# A nanobody against a bacterial sulfotransferase, step by step

The surface this nanobody covers combines part of a helix, the loop that follows it and a short strand, along with a few residues from further along the chain. It belongs to a bacterial protein of the sulfotransferase family.

Target sequence: MRVFVLNTGRCGSVTFANACGELTDFAVGHESRAHLAGDDRLDFPERHIEVDNRLSWFLGELDERYGDEPLYVHLRRDPEQVARSFARRWDSGDPAGVITAFAGALVKRRTPWPQEQRLEVCRYYVRTVTANIETFLADKPRQMTVWLDEADEWFPLFWERLGGKGDFDAALKHFEVRHNAS

Starting nanobody: QVQLVETGGGLVQPGGSLRLSCTASGFQFSYFAPNWVRQAPGKGLEWLSGIEPDSGTTSYADSVKGRFTISRDNAKNTLYLQMNSLQPDDTAVYFCARSYVGTPSSNLSTLAYWGQGTQVTVSS

Structure prediction before any mutation:
Amino acid sequence: MRVFVLNTGRCGSVTFANACGELTDFAVGHESRAHLAGDDRLDFPERHIEVDNRLSWFLGELDERYGDEPLYVHLRRDPEQVARSFARRWDSGDPAGVITAFAGALVKRRTPWPQEQRLEVCRYYVRTVTANIETFLADKPRQMTVWLDEADEWFPLFWERLGGKGDFDAALKHFEVRHNAS
Amino acid sequence: QVQLVETGGGLVQPGGSLRLSCTASGFQFSYFAPNWVRQAPGKGLEWLSGIEPDSGTTSYADSVKGRFTISRDNAKNTLYLQMNSLQPDDTAVYFCARSYVGTPSSNLSTLAYWGQGTQVTVSS
Repeated sequence: MRVFVLNTGRCGSVTFANACGELTDFAVGHESRAHLAGDDRLDFPERHIEVDNRLSWFLGELDERYGDEPLYVHLRRDPEQVARSFARRWDSGDPAGVITAFAGALVKRRTPWPQEQRLEVCRYYVRTVTANIETFLADKPRQMTVWLDEADEWFPLFWERLGGKGDFDAALKHFEVRHNAS
Repeated sequence: QVQLVETGGGLVQPGGSLRLSCTASGFQFSYFAPNWVRQAPGKGLEWLSGIEPDSGTTSYADSVKGRFTISRDNAKNTLYLQMNSLQPDDTAVYFCARSYVGTPSSNLSTLAYWGQGTQVTVSS
């Protein structure tokens, strides 16, 4: 079984990945192939959980390679909180950041965005990527949509669906500790 | 119960060599990125090296690059550190530590499980 955790970014990817690291019989990657191109980029082994918001750029190829076999997890957080988190980090200096690529290249903007427009650009990013993920998942038989702040409700079901071996209580506790929560 | 047990520490003369081992149990060793970390007397923890599960790609801190070699044997659930050209400032407790995910990390906060450590003393 392969598990792909799709999200916009700023949805608790590190928290999710660290929680999955308490599983004793699954490999866990967080953006583990994000630096690769070509055939290797999406070449994930069996019994692998990948948490990578950048997969939203590769949904067509992900479908071609794996189709209905994987469990697809749509990890969500309140979209306004996500947008504000991106806006707060706009000047973080990460040239590889997804908001940098979206706002400058995909929107095809030649001049910097005025500061007062940044939040609306982040809202547009969140809306666009969410719609792409939802459209991709519409016909997938093996999927879960999960909300970061409701882990007590969905995480036991996710763990059981994987046939989870390991320290479940330690894994669930990761969602009580806020990683990258600004 | 995830366990990591270091062996192979001891006393060695300056310029000498030593090989550390870390035996893992309670998890699928081949899925995770093990790391070596040390703590010199009166000092903080220093990440030394890590090895990826898939590619076997290795990484090293500048302080040990060229002198230390990390390797793994997945059939034996064992991580190794070959240490050459040892000097008195290499004296430390050496720990084996596993990341939460399959990527080695010099960020010590991402290391989930730790061994008890093995003492290495370099002295003339």

All structures and binding effects described here are predicted by computation, and none has been measured. Residues are numbered sequentially along each chain, without an antibody numbering scheme. Each step is built on and compared with the current lead, the best design up to that point.

## 1. F27Y

Q: What does F27Y, which adds a hydroxyl to a ring in the binder's CDR1 loop, do?

A: Predicted affinity increases, and this variant becomes the current lead. Both rings rest against target Thr24, so the contacts do not explain the gain.

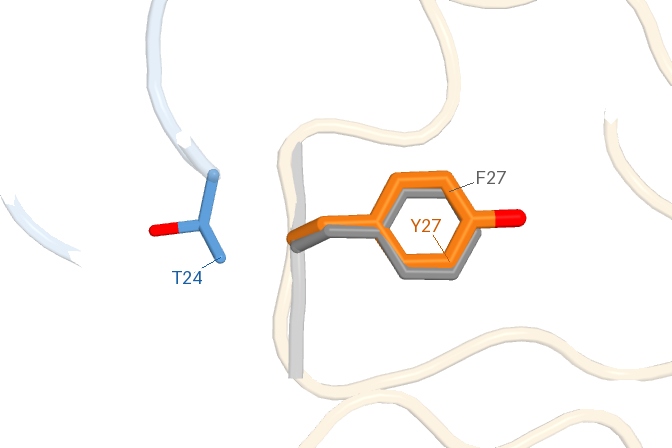
F27Y beside target Thr24, with the old side chain in gray, the new one in orange and the target in blue. The close-ups each come from a single predicted structure, whose polar contacts are dashed; a bond that most other predictions lack is treated as absent in the text.

## 2. G102D

Q: How does G102D, which puts an acidic side chain into CDR3, fare?

A: It scores far below the current lead and is dropped. Binder Gly102 makes a backbone-to-backbone hydrogen bond with Val28 in the target's strand. With aspartate, the nanobody cannot be placed reliably on the target. Either the added bulk or the negative charge could be responsible.

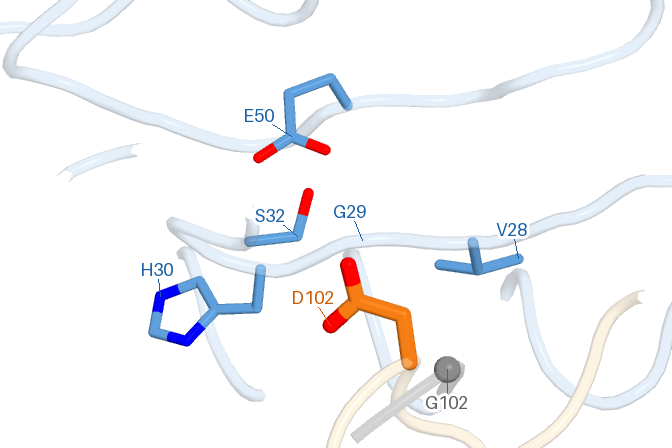
G102D laid onto the earlier design's pose, with target Val28, Gly29, His30, Ser32 and Glu50.

## 3. G102N

Q: What about G102N, a neutral amide at the same position?

A: Predicted binding is stronger, and Asn102 is carried forward. It keeps the backbone hydrogen bond and also packs against target Val28. Since asparagine and aspartate are nearly the same size, the trouble with aspartate is probably its charge.

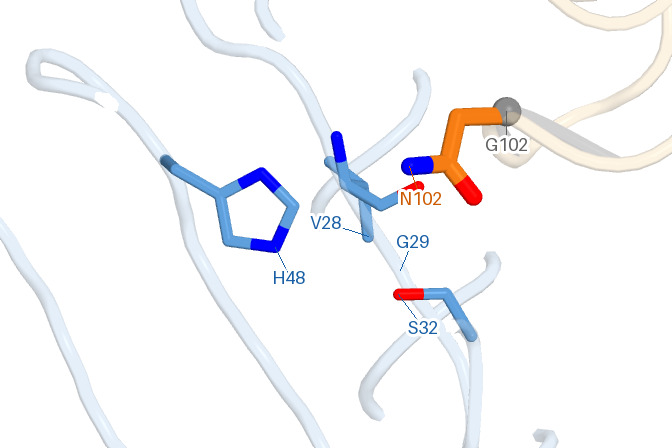
G102N with target Val28, Gly29, Ser32 and His48.

## 4. Q28N

Q: Does shortening a CDR1 amide with Q28N matter?

A: Predicted affinity is essentially unchanged, so the binder keeps Gln28. Both residues hydrogen-bond to the backbone of target Thr24 through their own backbone, a link that need not depend on side-chain length.

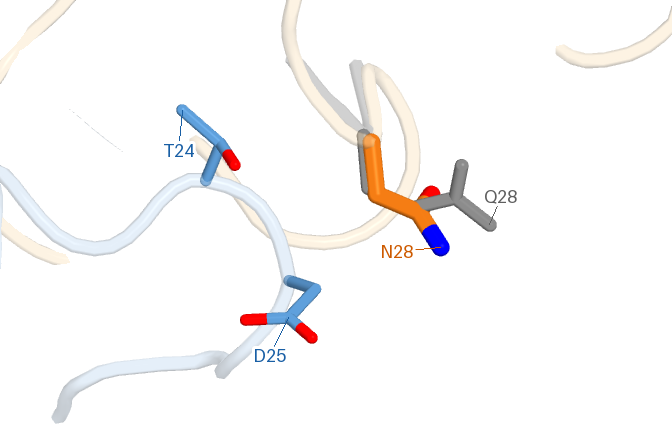
Q28N with target Thr24 and Asp25.

## 5. Y31S

Q: What happens when Y31S exchanges a CDR1 tyrosine for a small polar residue?

A: Predicted affinity decreases sharply, and Tyr31 stays. This binder residue lies against target Asp25, Phe26 and Ala27, where the loop meets the strand. Serine is probably too short to cover that stretch, and the variant has no dependable binding pose.

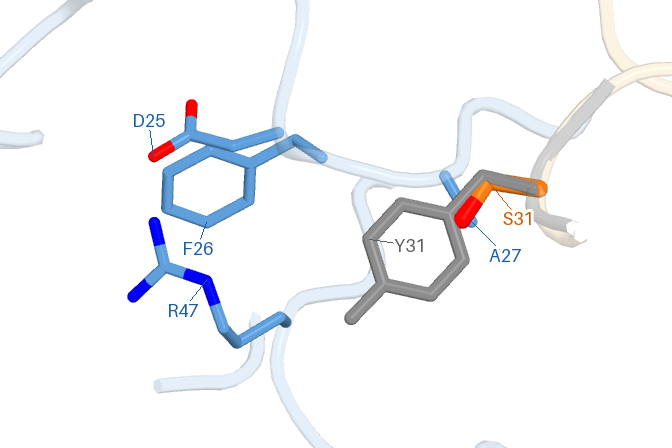
Y31S laid onto the earlier design's pose, with target Asp25, Phe26, Ala27 and Arg47.

## 6. Y31A

Q: And Y31A, with a small nonpolar residue there?

A: This also scores far below the current lead and is set aside. Again the position of the nanobody is uncertain. A similar loss with serine and alanine suggests that both miss the broad surface of the ring.

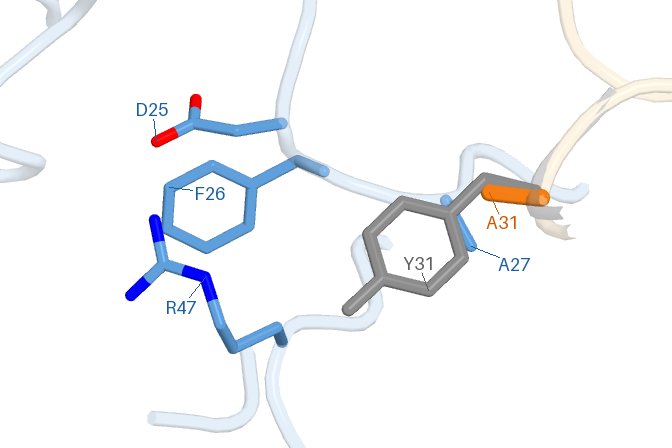
Y31A laid onto the earlier design's pose, with target Asp25, Phe26, Ala27 and Arg47.

## 7. N107D and T110Q

Q: How do two CDR3 replacements, N107D and T110Q, perform together?

A: The pair scores above the current lead, and both are kept. Binder Thr110 has no consistent partner, whereas the longer Gln110 hydrogen-bonds to Asn18 in the target's helix. Position 107 makes no lasting contact before or after. The new bond is a tempting explanation, but this step cannot separate the two replacements.

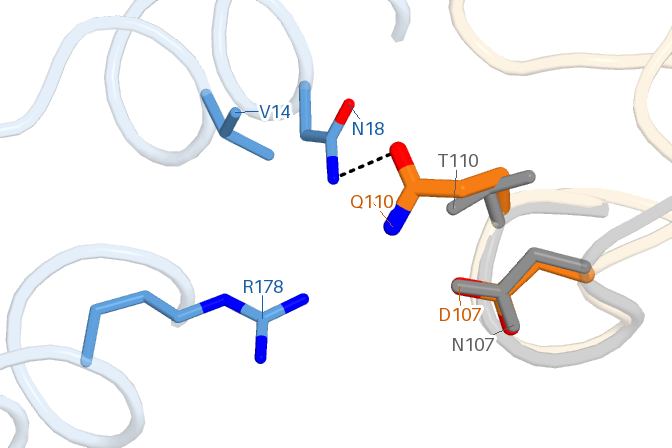
T110Q and N107D with target Val14, Asn18 and Arg178.

## 8. Y27F

Q: What does Y27F, a return to the starting CDR1 residue, do now?

A: Predicted affinity increases, so the current lead takes Phe27 again. The ring still meets target Thr24, while binder Phe32 loses its packing against target Gly21. Neither observation explains the gain. The preference is the reverse of step 1, and CDR3 has changed in between, so the better ring may depend on the rest of the design.

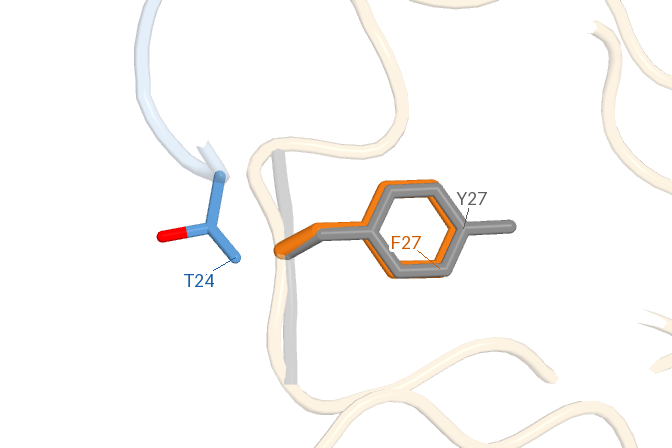
Y27F with target Thr24.

## 9. F27H

Q: How does a smaller, more polar ring, F27H, compare?

A: Predicted binding is weaker, and Phe27 remains. Histidine also touches target Thr24, but the larger rings of phenylalanine and tyrosine may offer a better nonpolar face to the threonine.

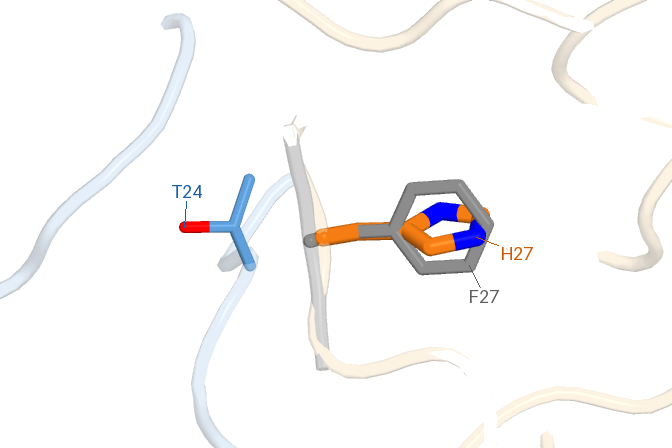
F27H with target Thr24.

## 10. F32Y

Q: What follows from F32Y, a hydroxyl on another CDR1 ring?

A: Predicted affinity decreases steeply, and the replacement is rejected. Binder Phe32 only grazes target Gly21, Leu23, Thr24 and Phe26, while Tyr32 hydrogen-bonds to the backbone of Leu23 and Phe26. Those contacts do not account for a loss. Possibly, fitting the hydroxyl against the loop and stripping away its water costs more than the bonds return.

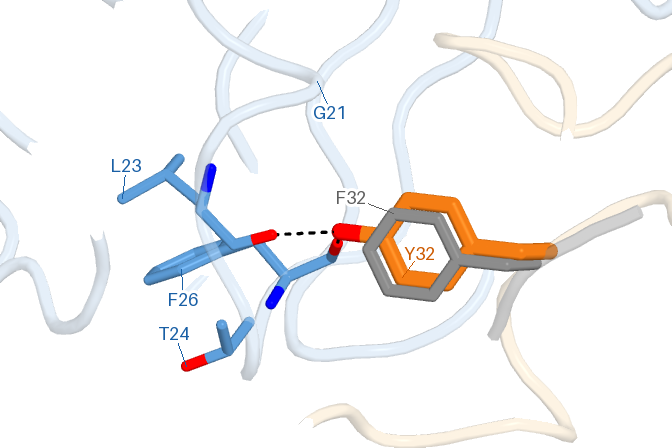
F32Y with target Gly21, Leu23, Thr24 and Phe26.

## 11. Y31F

Q: What if Y31F removes only the hydroxyl at binder position 31?

A: The variant scores about level with the current lead, which retains Tyr31. Both rings cover target Asp25, Phe26, Ala27 and Arg47, and in the variant binder Phe32 settles back against target Gly21. Together with the serine and alanine results, this points to the ring as the part that matters.

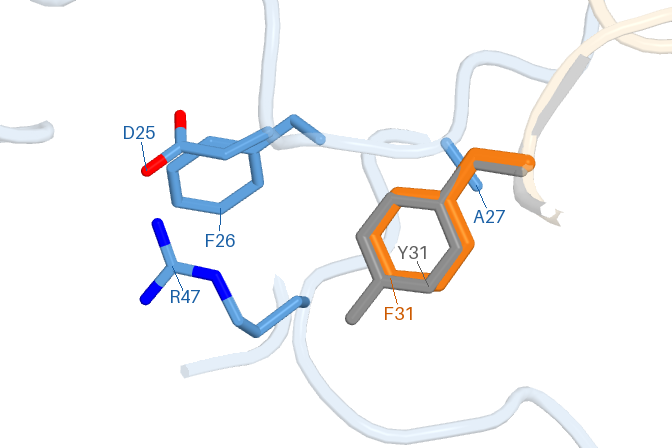
Y31F with target Asp25, Phe26, Ala27 and Arg47.

## 12. Y100F and V101A

Q: What is the effect of trimming two CDR3 neighbours with Y100F and V101A?

A: Predicted binding is much weaker, and neither is kept. In the current lead, Tyr100 sits against target Asn18 and His174, and Val101 against target Ala17 and Val28, bridging helix and strand. The variant yields no trustworthy pose. The missing hydroxyl, the smaller hydrophobic side chain or both could be to blame.

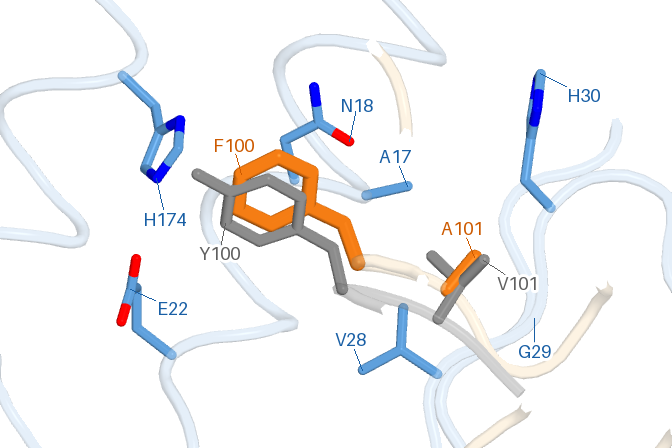
Y100F and V101A with target Ala17, Asn18, Glu22, Val28, Gly29, His30 and His174.

## 13. Q28T and V101T

Q: How do Q28T in CDR1 and V101T in CDR3 fare as a pair?

A: They score far below the current lead, which stays as it is. Binder Thr28 keeps the backbone link to target Thr24 and adds a hydrogen bond to that residue's backbone. Binder Thr101 still touches target Val28 but loses Ala17. Threonine has a hydroxyl where valine has a methyl, plausibly a poor match for this nonpolar spot, although neither replacement is tested alone.

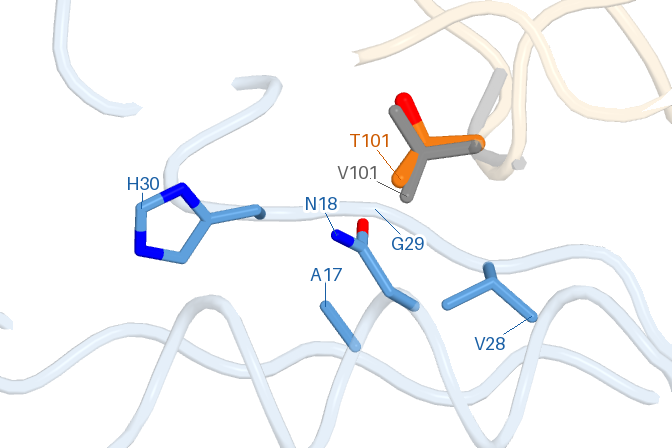
V101T with target Ala17, Asn18, Val28, Gly29 and His30.

## 14. Q110L

Q: What does Q110L, a hydrophobic replacement in CDR3, bring?

A: Predicted affinity decreases, so Gln110 is retained. Leucine's side chain cannot make the hydrogen bond to target Asn18, and it only brushes that residue and target Val14.

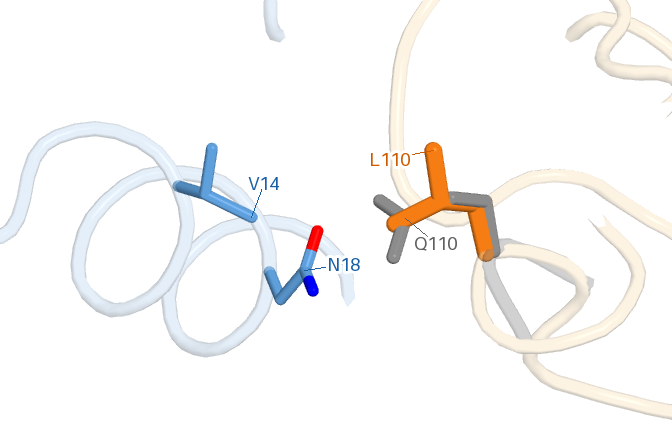
Q110L with target Val14 and Asn18.

## 15. Q110G

Q: And if Q110G removes that side chain altogether?

A: Predicted binding is about the same, and the current lead stands. Glycine has no regular contact with the target, so the bond to Asn18 appears dispensable. Leucine's penalty may therefore come from nonpolar bulk that finds little to pack against. The result also cautions against crediting step 7 to that hydrogen bond.

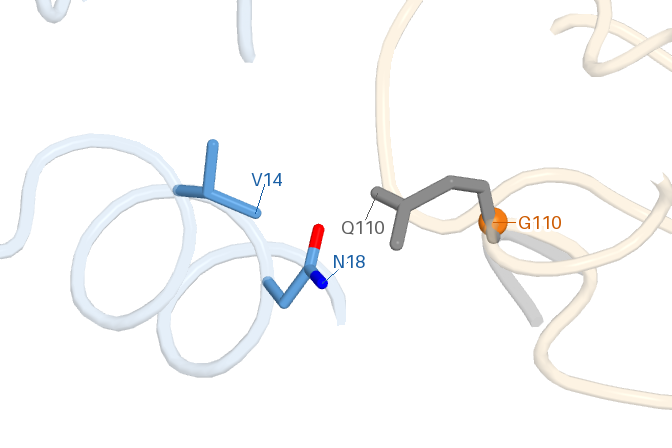
Q110G with target Val14 and Asn18.

## What this target wants from a binder

The best design overall comes from step 8. It differs from the start by G102N, N107D and T110Q, scores far above it, and has a confidently predicted interface.

Final nanobody: QVQLVETGGGLVQPGGSLRLSCTASGFQFSYFAPNWVRQAPGKGLEWLSGIEPDSGTTSYADSVKGRFTISRDNAKNTLYLQMNSLQPDDTAVYFCARSYVNTPSSDLSQLAYWGQGTQVTVSS

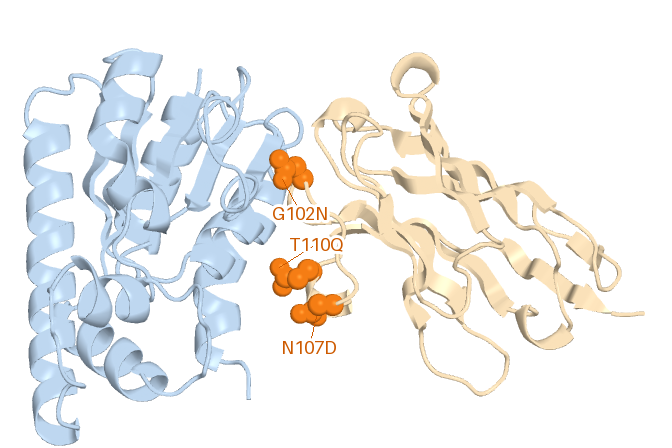
The final complex, with the target in pale blue, the binder in pale orange and the side chains that differ from the start as orange spheres.

Along the target's loop, the predictions favor aromatic residues in CDR1. Binder position 31 takes tyrosine or phenylalanine, but neither serine nor alanine. Position 27 prefers phenylalanine in the final design, ahead of tyrosine and histidine, and position 32 strongly prefers phenylalanine to tyrosine. Position 28 bonds through its backbone and accepts either amide.

Across the helix and strand, they favor keeping binder Tyr100 and the hydrophobic Val101, followed by a neutral Asn102 paired with the backbone of target Val28. Binder Arg98 hydrogen-bonds to the backbone of target Gly21, and binder Tyr113 to target Glu22, though neither is varied here. Asp107 and Gln110 help as a pair, with glycine doing about as well at 110.

The predictions argue against aspartate at 102, leucine at 110 and, less certainly, a smaller or more polar residue at 101. On this surface they seem to reward well-matched packing more reliably than extra hydrogen bonds.